# Substitutions in a minibinder for a Streptosporangium regulator

The target was a helix-turn-helix transcriptional regulator from Streptosporangium.

Target sequence: MRTRVVVDSSSGAAGFPESVELRVDPLISERFLMIDGRVAMTGHTSRMAVVRTPALVTLLGELFERVWSQAEPRRREREPLSSLTDQERTVLRMSAEGLTDEVIARHLGLTSRTVRRHMATVMERVGAQSRFQAGVRIAKAGIV

Starting binder: MSEAKRVLLEVLRRDFGIPEEELRGMSTESLALAFVMAAVRVRRSSSSSSSSLSIDLIIPLDR

The two are predicted to dock like this:
């Protein structure tokens, strides 16, 4: 799976996991999403169009590649919530990449209970009721 | 509801098993981000299974 994101500022890049290839281009003005080279969505927030016509999808993919090629690679991701401890940020980042609490605990030399406690703290801070919602809120907060 | 929002909601529900209740009130932009995050999670657990092999996103953050 390849996930590529172009944002218009470095400050907005902080909310994306390291597994996302991220670049910055301050001149972008349109929203674009391509799924698996088969469906594209493009336009402004109030006027997004869905495109499924194969020839048009191919052309839109080529336009994305040109934007991508001219966009600057992002330096290392900033932590999205500066009030979190380094360990809490690491747990959040790994959870956002889909790792289970047990896997995170093993990688960090922690217990699964400690990992769950860190996640509870993060969820409380961002007002999320699920880990999925927390991940979305963190990504959005890094964009704002 | 815009067609883009309907497509994103359907993909998130159908392909990633996320209940529509968890997605209520989310903007199209937030749903696109949710899709990116869900796709990353699937890659970590089962990368060989794929109805979606790539995601390309351009998102201006000023608005």
């Amino acid at each position: 799976m390849r996930t590529r994101v172009v944002v218009d500022s470095s400050s907005g890049a902080a909310g994306f996991p390291e597994s996302v290839e991220l670049r910055v281009d301050p001149l972008i003005s349109e929203r674009f999403l391509m799924i698996d080279g088969r469906v594209a969505m493009t336009g402004h927030t109030s006027r997004m169009a869905v495109v499924r016509t194969p020839a048009l999808v191919t052309l839109l993919g080529e336009l994305f590649e040109r934007v991508w090629s001219q966009a600057e690679p992002r330096r290392r991701e900033r932590e999205p919530l500066s009030s979190l401890t380094d360990q809490e940020r690491t747990v959040l980042r790994m959870s956002a990449e889909g790792l289970t609490d047990e896997v995170i605990a093993r990688h960090l030399g922690l217990t699964s209970r400690t990992v769950r406690r860190h996640m509870a703290t993060v969820m409380e801070r961002v007002g999320a009721q699920s880990r999925f919602q927390a991940g979305v809120r963190i990504a959005k907060a890094g964009i704002v | 509801m815009s067609e883009a929002k309907r497509v994103l909601l359907e993909v998130l529900r159908r392909d990633f098993g996320i209940p529509e209740e968890e997605l209520r009130g989310m903007s199209t932009e937030s749903l696109a981000l949710a899709f990116v995050m869900a796709a990353v999670r699937v890659r970590r657990s089962s990368s060989s299974s794929s109805s979606s092999l790539s995601i390309d996103l351009i998102i201006p953050l000023d608005r």

Every structure and outcome here was computed, not measured in an assay.

## Asp56→Ala and Ile59→Lys

Both substitutions fell in the binder's strand. Asp56 had formed a salt bridge with target Arg4, touched Phe64 and paired backbones with Met34, while Ile59 paired with target Val6. Together they appeared to compromise predicted binding. No reliable pose emerged, and neither could be blamed alone.

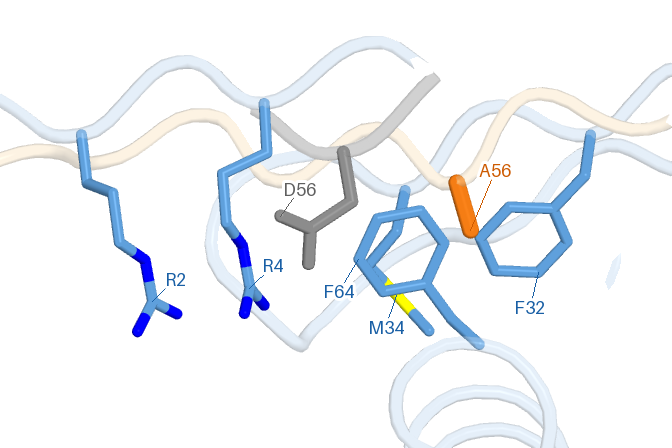
Asp56→Ala, overlaid on the earlier pose near target Arg4, Met34 and Phe64, with the old side chain gray, the new one orange and target residues blue. Dashes in these pictures mark polar contacts in a single prediction; the text goes by what most predictions agree on, which may be fewer bonds.

## Ile55→Phe

The binder's Ile55 had lain against target Thr3, its backbone bonded to Arg2 and Arg4. Phenylalanine here yielded a looser predicted binder. Its placement was uncertain, but the ring may have been too bulky for the paired strands.

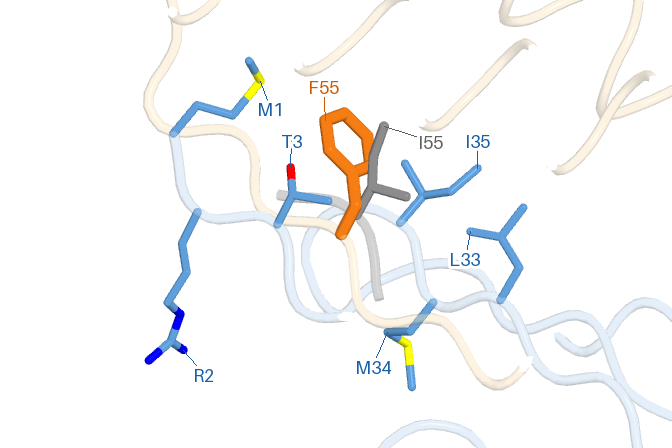
Ile55→Phe near target Arg2, Thr3 and Leu33.

## Thr28→Ile

Thr28, in the binder's second helix, had no lasting target contact. With isoleucine, affinity was expected to stay put. The new side chain reached target Met48, apparently adding too little to matter.

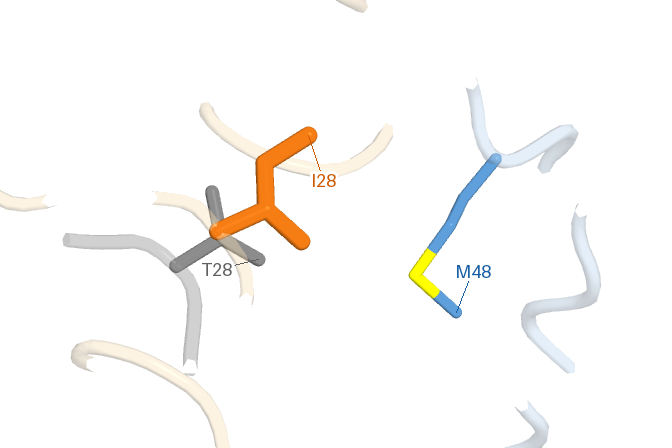
Thr28→Ile beside target Met48.

## Ile55→Val

This mutant shortened the binder strand residue resting on target Thr3. It was predicted to bind about as strongly as the running best. Valine lost that contact but kept the backbone bonds to target Arg2 and Arg4, suggesting that a small, strand-favoring side chain sufficed.

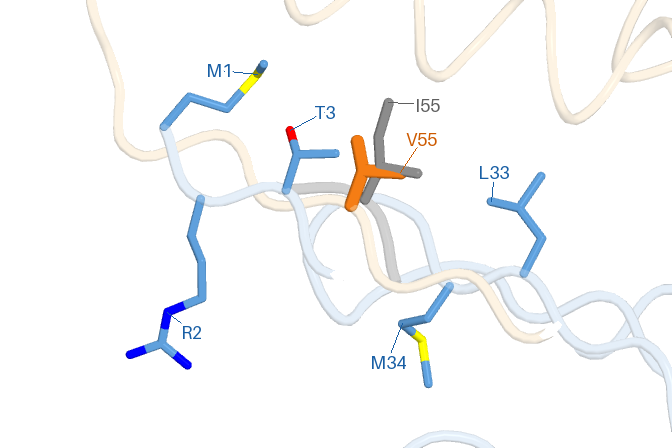
Ile55→Val near target Arg2 and Thr3.

## Ile18→Leu

Ile18, in a binder loop, had leaned on target Phe132. Leucine left modelled binding essentially as it was. It found no steady partner, so that contact probably contributed little.

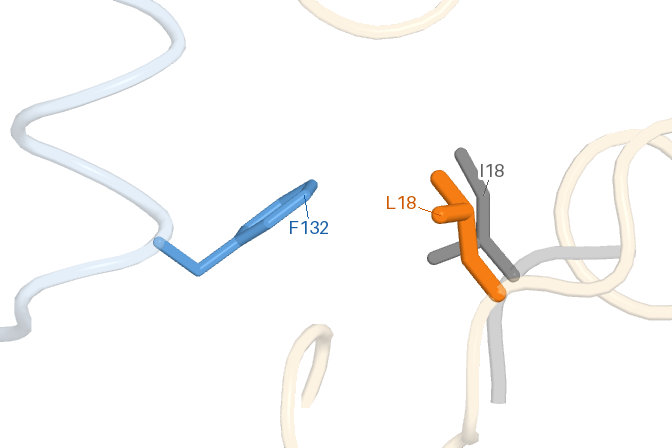
Ile18→Leu beside target Phe132.

## Ala4→Leu

Ala4, in the binder's first helix, had sat against target Met41. The predicted change in binding was a decrease. The mutant had no dependable pose; leucine may have crowded a space suited to a methyl group.

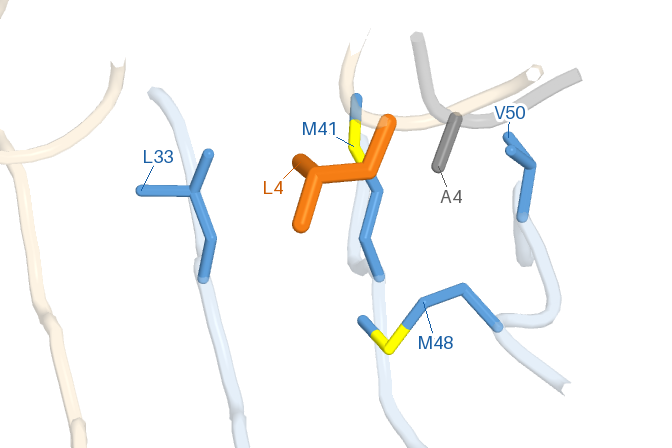
Ala4→Leu near target Met41, Met48 and Val50.

## Val40→Glu and Ile58→Phe

Val40, in the binder's second helix, had touched target Glu97. Its strand residue Ile58 had nestled among target Val6, Ile28, Phe32, Phe64 and Val67. In the predictions, the pair appeared to impair binding. A rigid ring might have overfilled that hydrophobic pocket, but with two changes and no trustworthy pose, the cause stayed open.

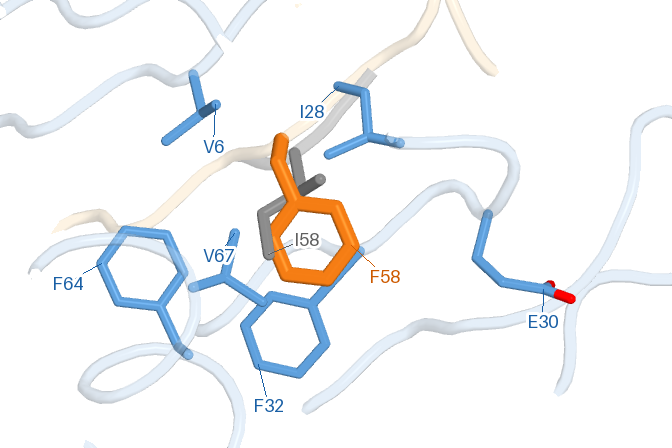
Ile58→Phe among target Val6, Ile28, Phe32, Phe64 and Val67.

## Leu57→Lys

Midway along the binder's strand, Leu57 had contacted target Val5 and Leu33 and paired backbones with Arg4 and Val6. Lysine gave a looser binder in the model. No clear pose formed, plausibly because burying a charge among hydrophobic residues is costly.

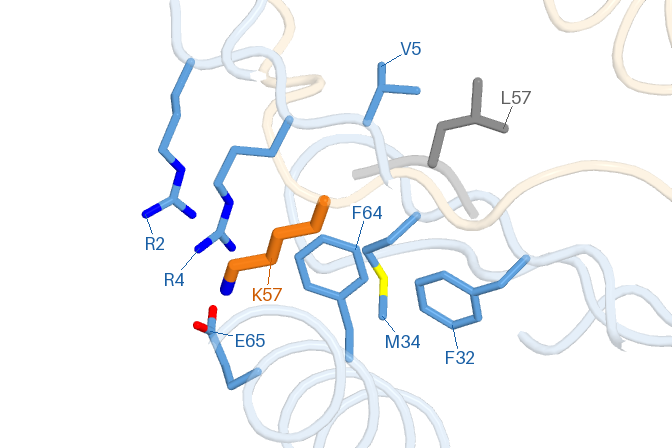
Leu57→Lys, overlaid on the earlier pose near target Arg4 and Val5.

## Leu53→Ile and Leu57→Pro

The binder's Leu53, just before the strand, had shared a backbone bond with target Arg2, as Leu57 had with target Arg4 and Val6. With both replaced, affinity was expected to fall. The pose was unresolved. Proline, which lacks the amide hydrogen used in strand pairing, was the likelier cause, though it was not tested alone.

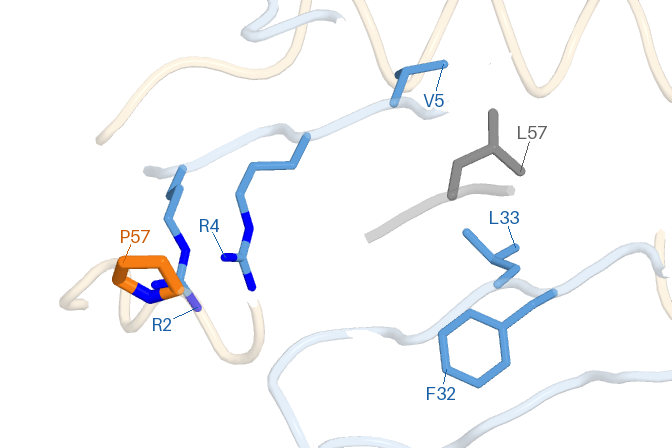
Leu57→Pro, overlaid on the earlier pose near target Arg4, Val5 and Leu33.

## Ala32→Met

Ala32, in the binder's second helix, had only grazed target Leu33. With methionine, the binder was predicted to bind more strongly, and it replaced the starting design as the running best.

Met32 reached target Arg31, Phe32, Leu33 and Met48, its long, flexible side chain probably filling space that alanine left empty. Elsewhere, binder Val11 met target Ile35, and binder Val36 met target Thr3 and Val20.

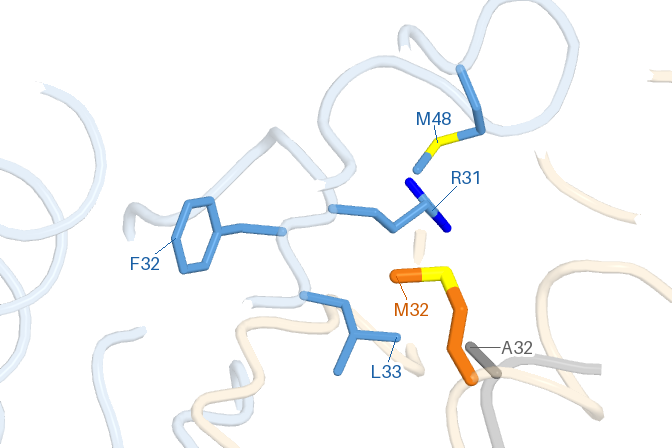
Ala32→Met among target Arg31, Phe32, Leu33 and Met48.

## Arg24→Ser

The binder's loop residue Arg24 had brushed target Gln129 and Gln133. Serine appeared neutral for predicted binding and was not kept. It made no stable contact, consistent with a peripheral position.

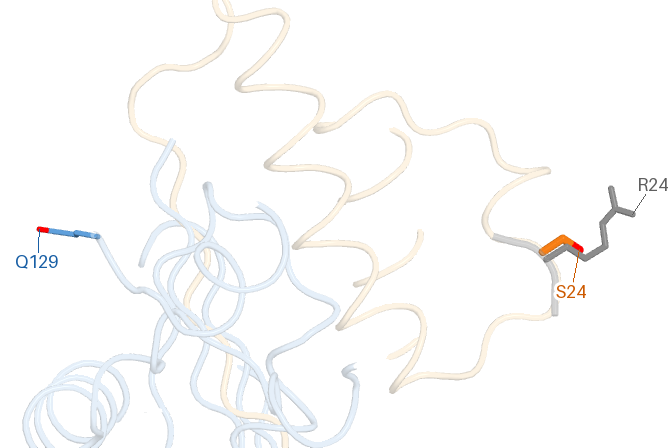
Arg24→Ser near target Gln129.

## Met37→Leu and Val40→Glu

In the running best's second helix, Met37 had touched target Pro17, Phe132, Gly135 and Val136, and Val40 also touched that proline. These substitutions yielded a tighter predicted binder, and both were carried forward.

Leu37 retained target Pro17 and Val136, while Glu40 hydrogen-bonded to target Thr3 and Ser19 and lay against Val20. Pairing a carboxylate with hydroxyl-bearing residues may have helped, though leucine could share the credit. The result also pointed toward Ile58→Phe as the problem in the earlier Glu40 mutant.

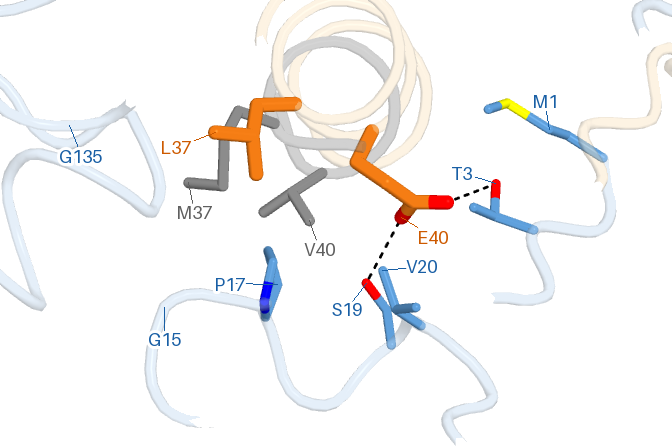
Met37→Leu and Val40→Glu near target Thr3, Pro17, Ser19 and Val20.

## Ala4→Leu and Leu53→Arg

Binder Ala4 had rested on target Met41, while binder Leu53 touched target Met1 and Asp36 and bonded to Arg2's backbone. With these substitutions, affinity was expected to drop sharply. No convincing pose remained. Leu4 had already been unfavorable alone, and any added cost of arginine could not be separated out.

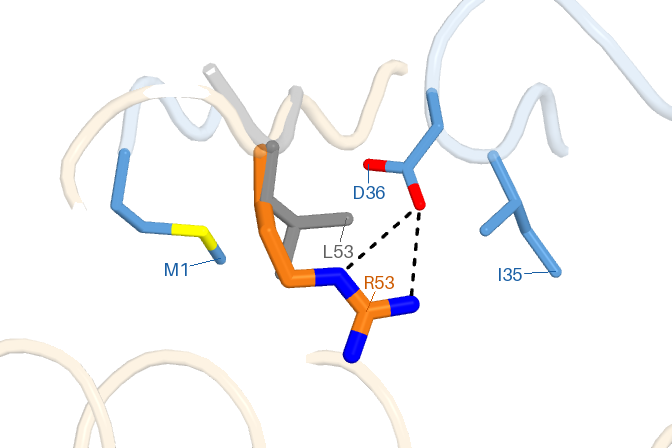
Leu53→Arg near target Met1, Ile35 and Asp36.

## Glu29→Asp, Ser54→Arg and Ile55→Val

Glu29, in the binder's second helix, had formed a salt bridge with target Arg31. In the strand, Ser54 paired with target Asp36, and Ile55 touched target Met1 and Thr3. The mutant was predicted to bind more strongly and became the running best.

Asp29 kept the salt bridge, Arg54 added a hydrogen bond from its backbone to target Asp36, and Val55 preserved the strand pairing. The extra bond may have secured the strand's start, but no substitution could be credited individually.

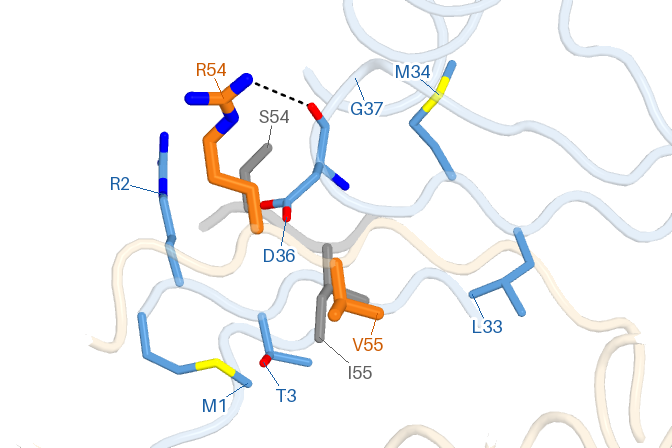
Ile55→Val and Ser54→Arg near target Arg2, Thr3 and Asp36.

## Ile58→Lys and Asp62→Ala

Binder Ile58 had filled the hydrophobic pocket around target Phe32. Asp62, in the binder's tail, had hydrogen-bonded to target Ser9 while sitting near the like-charged Asp8. The substitutions left computed binding about level and were not adopted.

Lys58 kept the pocket contacts and hydrogen-bonded to the backbone of target Glu30, so its hydrocarbon stem probably stood in for isoleucine. Ala62 shed both the Ser9 bond and the charge repulsion, possibly an even trade.

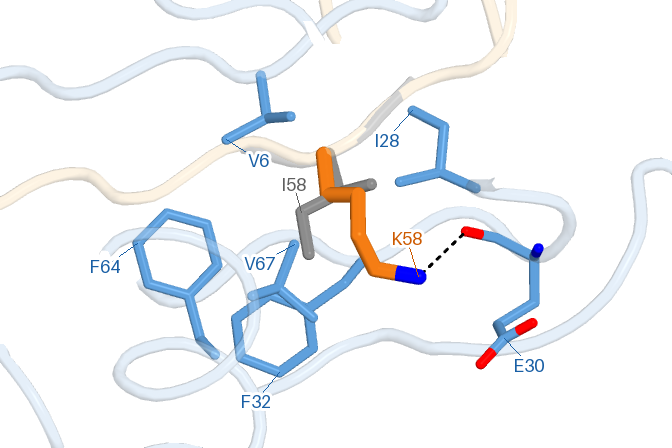
Ile58→Lys among target Ile28, Glu30, Phe32 and Phe64.

## Phe35→Leu

Phe35, in the binder's second helix, had pressed against target Leu33 and Ile35. The predicted change in binding was an increase, and leucine was carried forward.

Leu35 touched only target Ile35, but binder Val36 gained target Thr3 and Val5, while the binder's loop lost contacts with target Ser130, Phe132 and Val136. The smaller side chain may have let the helix settle better against the target's strands.

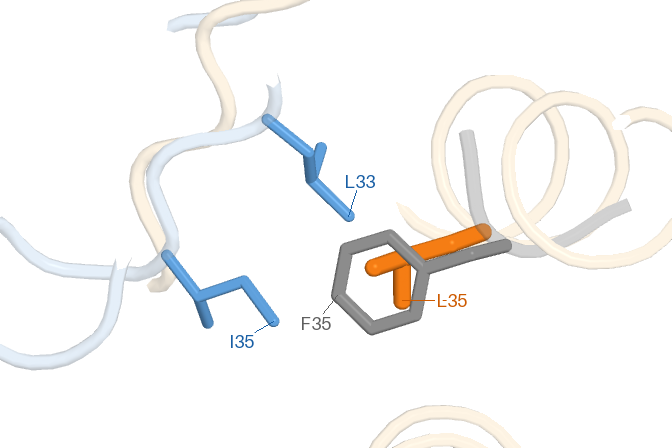
Phe35→Leu beside target Leu33 and Ile35.

## Arg6→Leu, Val36→Leu and Ala39→Gly

Arg6, in the binder's first helix, had no regular target partner. In the second helix, Val36 had contacted target Thr3 and Val5, and Ala39 skimmed that threonine. The combination appeared to compromise predicted binding severely.

Leu6 stayed uninvolved, Leu36 added target Phe16, Gly39 grazed target Met1, and binder Glu40 shifted its packing from target Ser19 and Val20 to Pro17. Leucine's bulk may have displaced the helix, or glycine loosened it, but the contacts did not explain so large a loss.

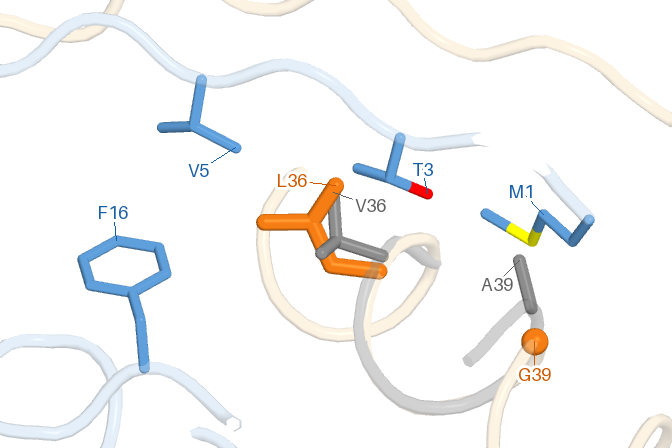
Val36→Leu and Ala39→Gly near target Met1, Thr3, Val5 and Phe16, with the old binder overlaid on the new pose.

## Leu37→Asp, Asp56→Met and Ile58→Val

In the binder, Leu37 had touched target Pro17, Asp56 had bridged to target Arg4 near the like-charged Glu65, and Ile58 had occupied the pocket. The substitutions yielded a binder predicted to roughly match the running best, which stayed in place.

Asp37 scarcely reached target Pro17, and Val58 lost target Val67. Met56 gave up the salt bridge but escaped the repulsion and lay against target Met34 and Phe64. Gains and losses may have cancelled.

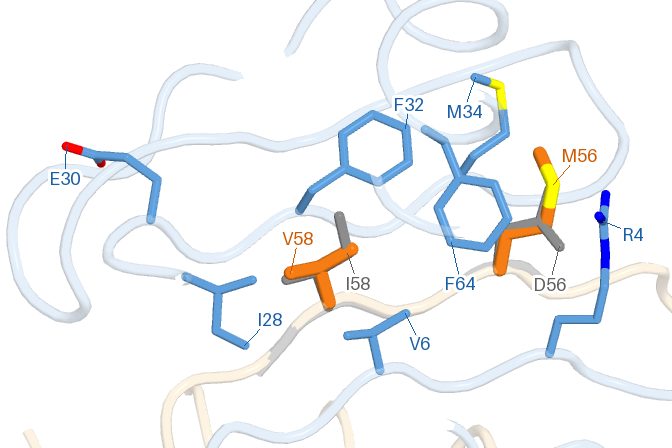
Ile58→Val and Asp56→Met near target Arg4, Phe32, Met34 and Phe64.

## The overall best design

The overall best carried Glu29→Asp, Ala32→Met, Phe35→Leu, Met37→Leu, Val40→Glu, Ser54→Arg and Ile55→Val. It was predicted to bind far better than the start, with a confidently modelled interface.

Final binder: MSEAKRVLLEVLRRDFGIPEEELRGMSTDSLMLALVLAAERVRRSSSSSSSSLRVDLIIPLDR

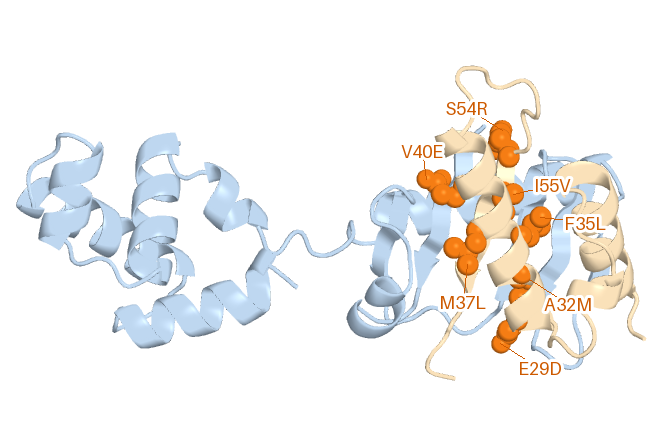
The final complex, with the target pale blue, the binder pale orange and side chains that differ from the start as orange spheres.

## What the predictions favored

The predictions favored a binder strand, residues 54 to 59, paired with target Arg2, Arg4 and Val6 on one side and Phe32, Met34 and Asp36 on the other. Binder position 55 suited valine or isoleucine, and 57 suited leucine. Position 58 filled a hydrophobic pocket with isoleucine, though lysine and valine were tolerated alongside other changes. The salt bridge from position 56 seemed replaceable.

On the binder's second helix, they favored an acid at 29 facing target Arg31, methionine at 32, leucine over phenylalanine at 35, and leucine at 37 together with glutamate at 40 near target Ser19. On the first helix, they favored a small residue at 4.

They disfavored leucine at 4, phenylalanine at 55 and lysine at 57. Arginine at 53, proline at 57, phenylalanine at 58, leucine at 36 and glycine at 39 also looked worth avoiding, though each appeared only in combination with other substitutions.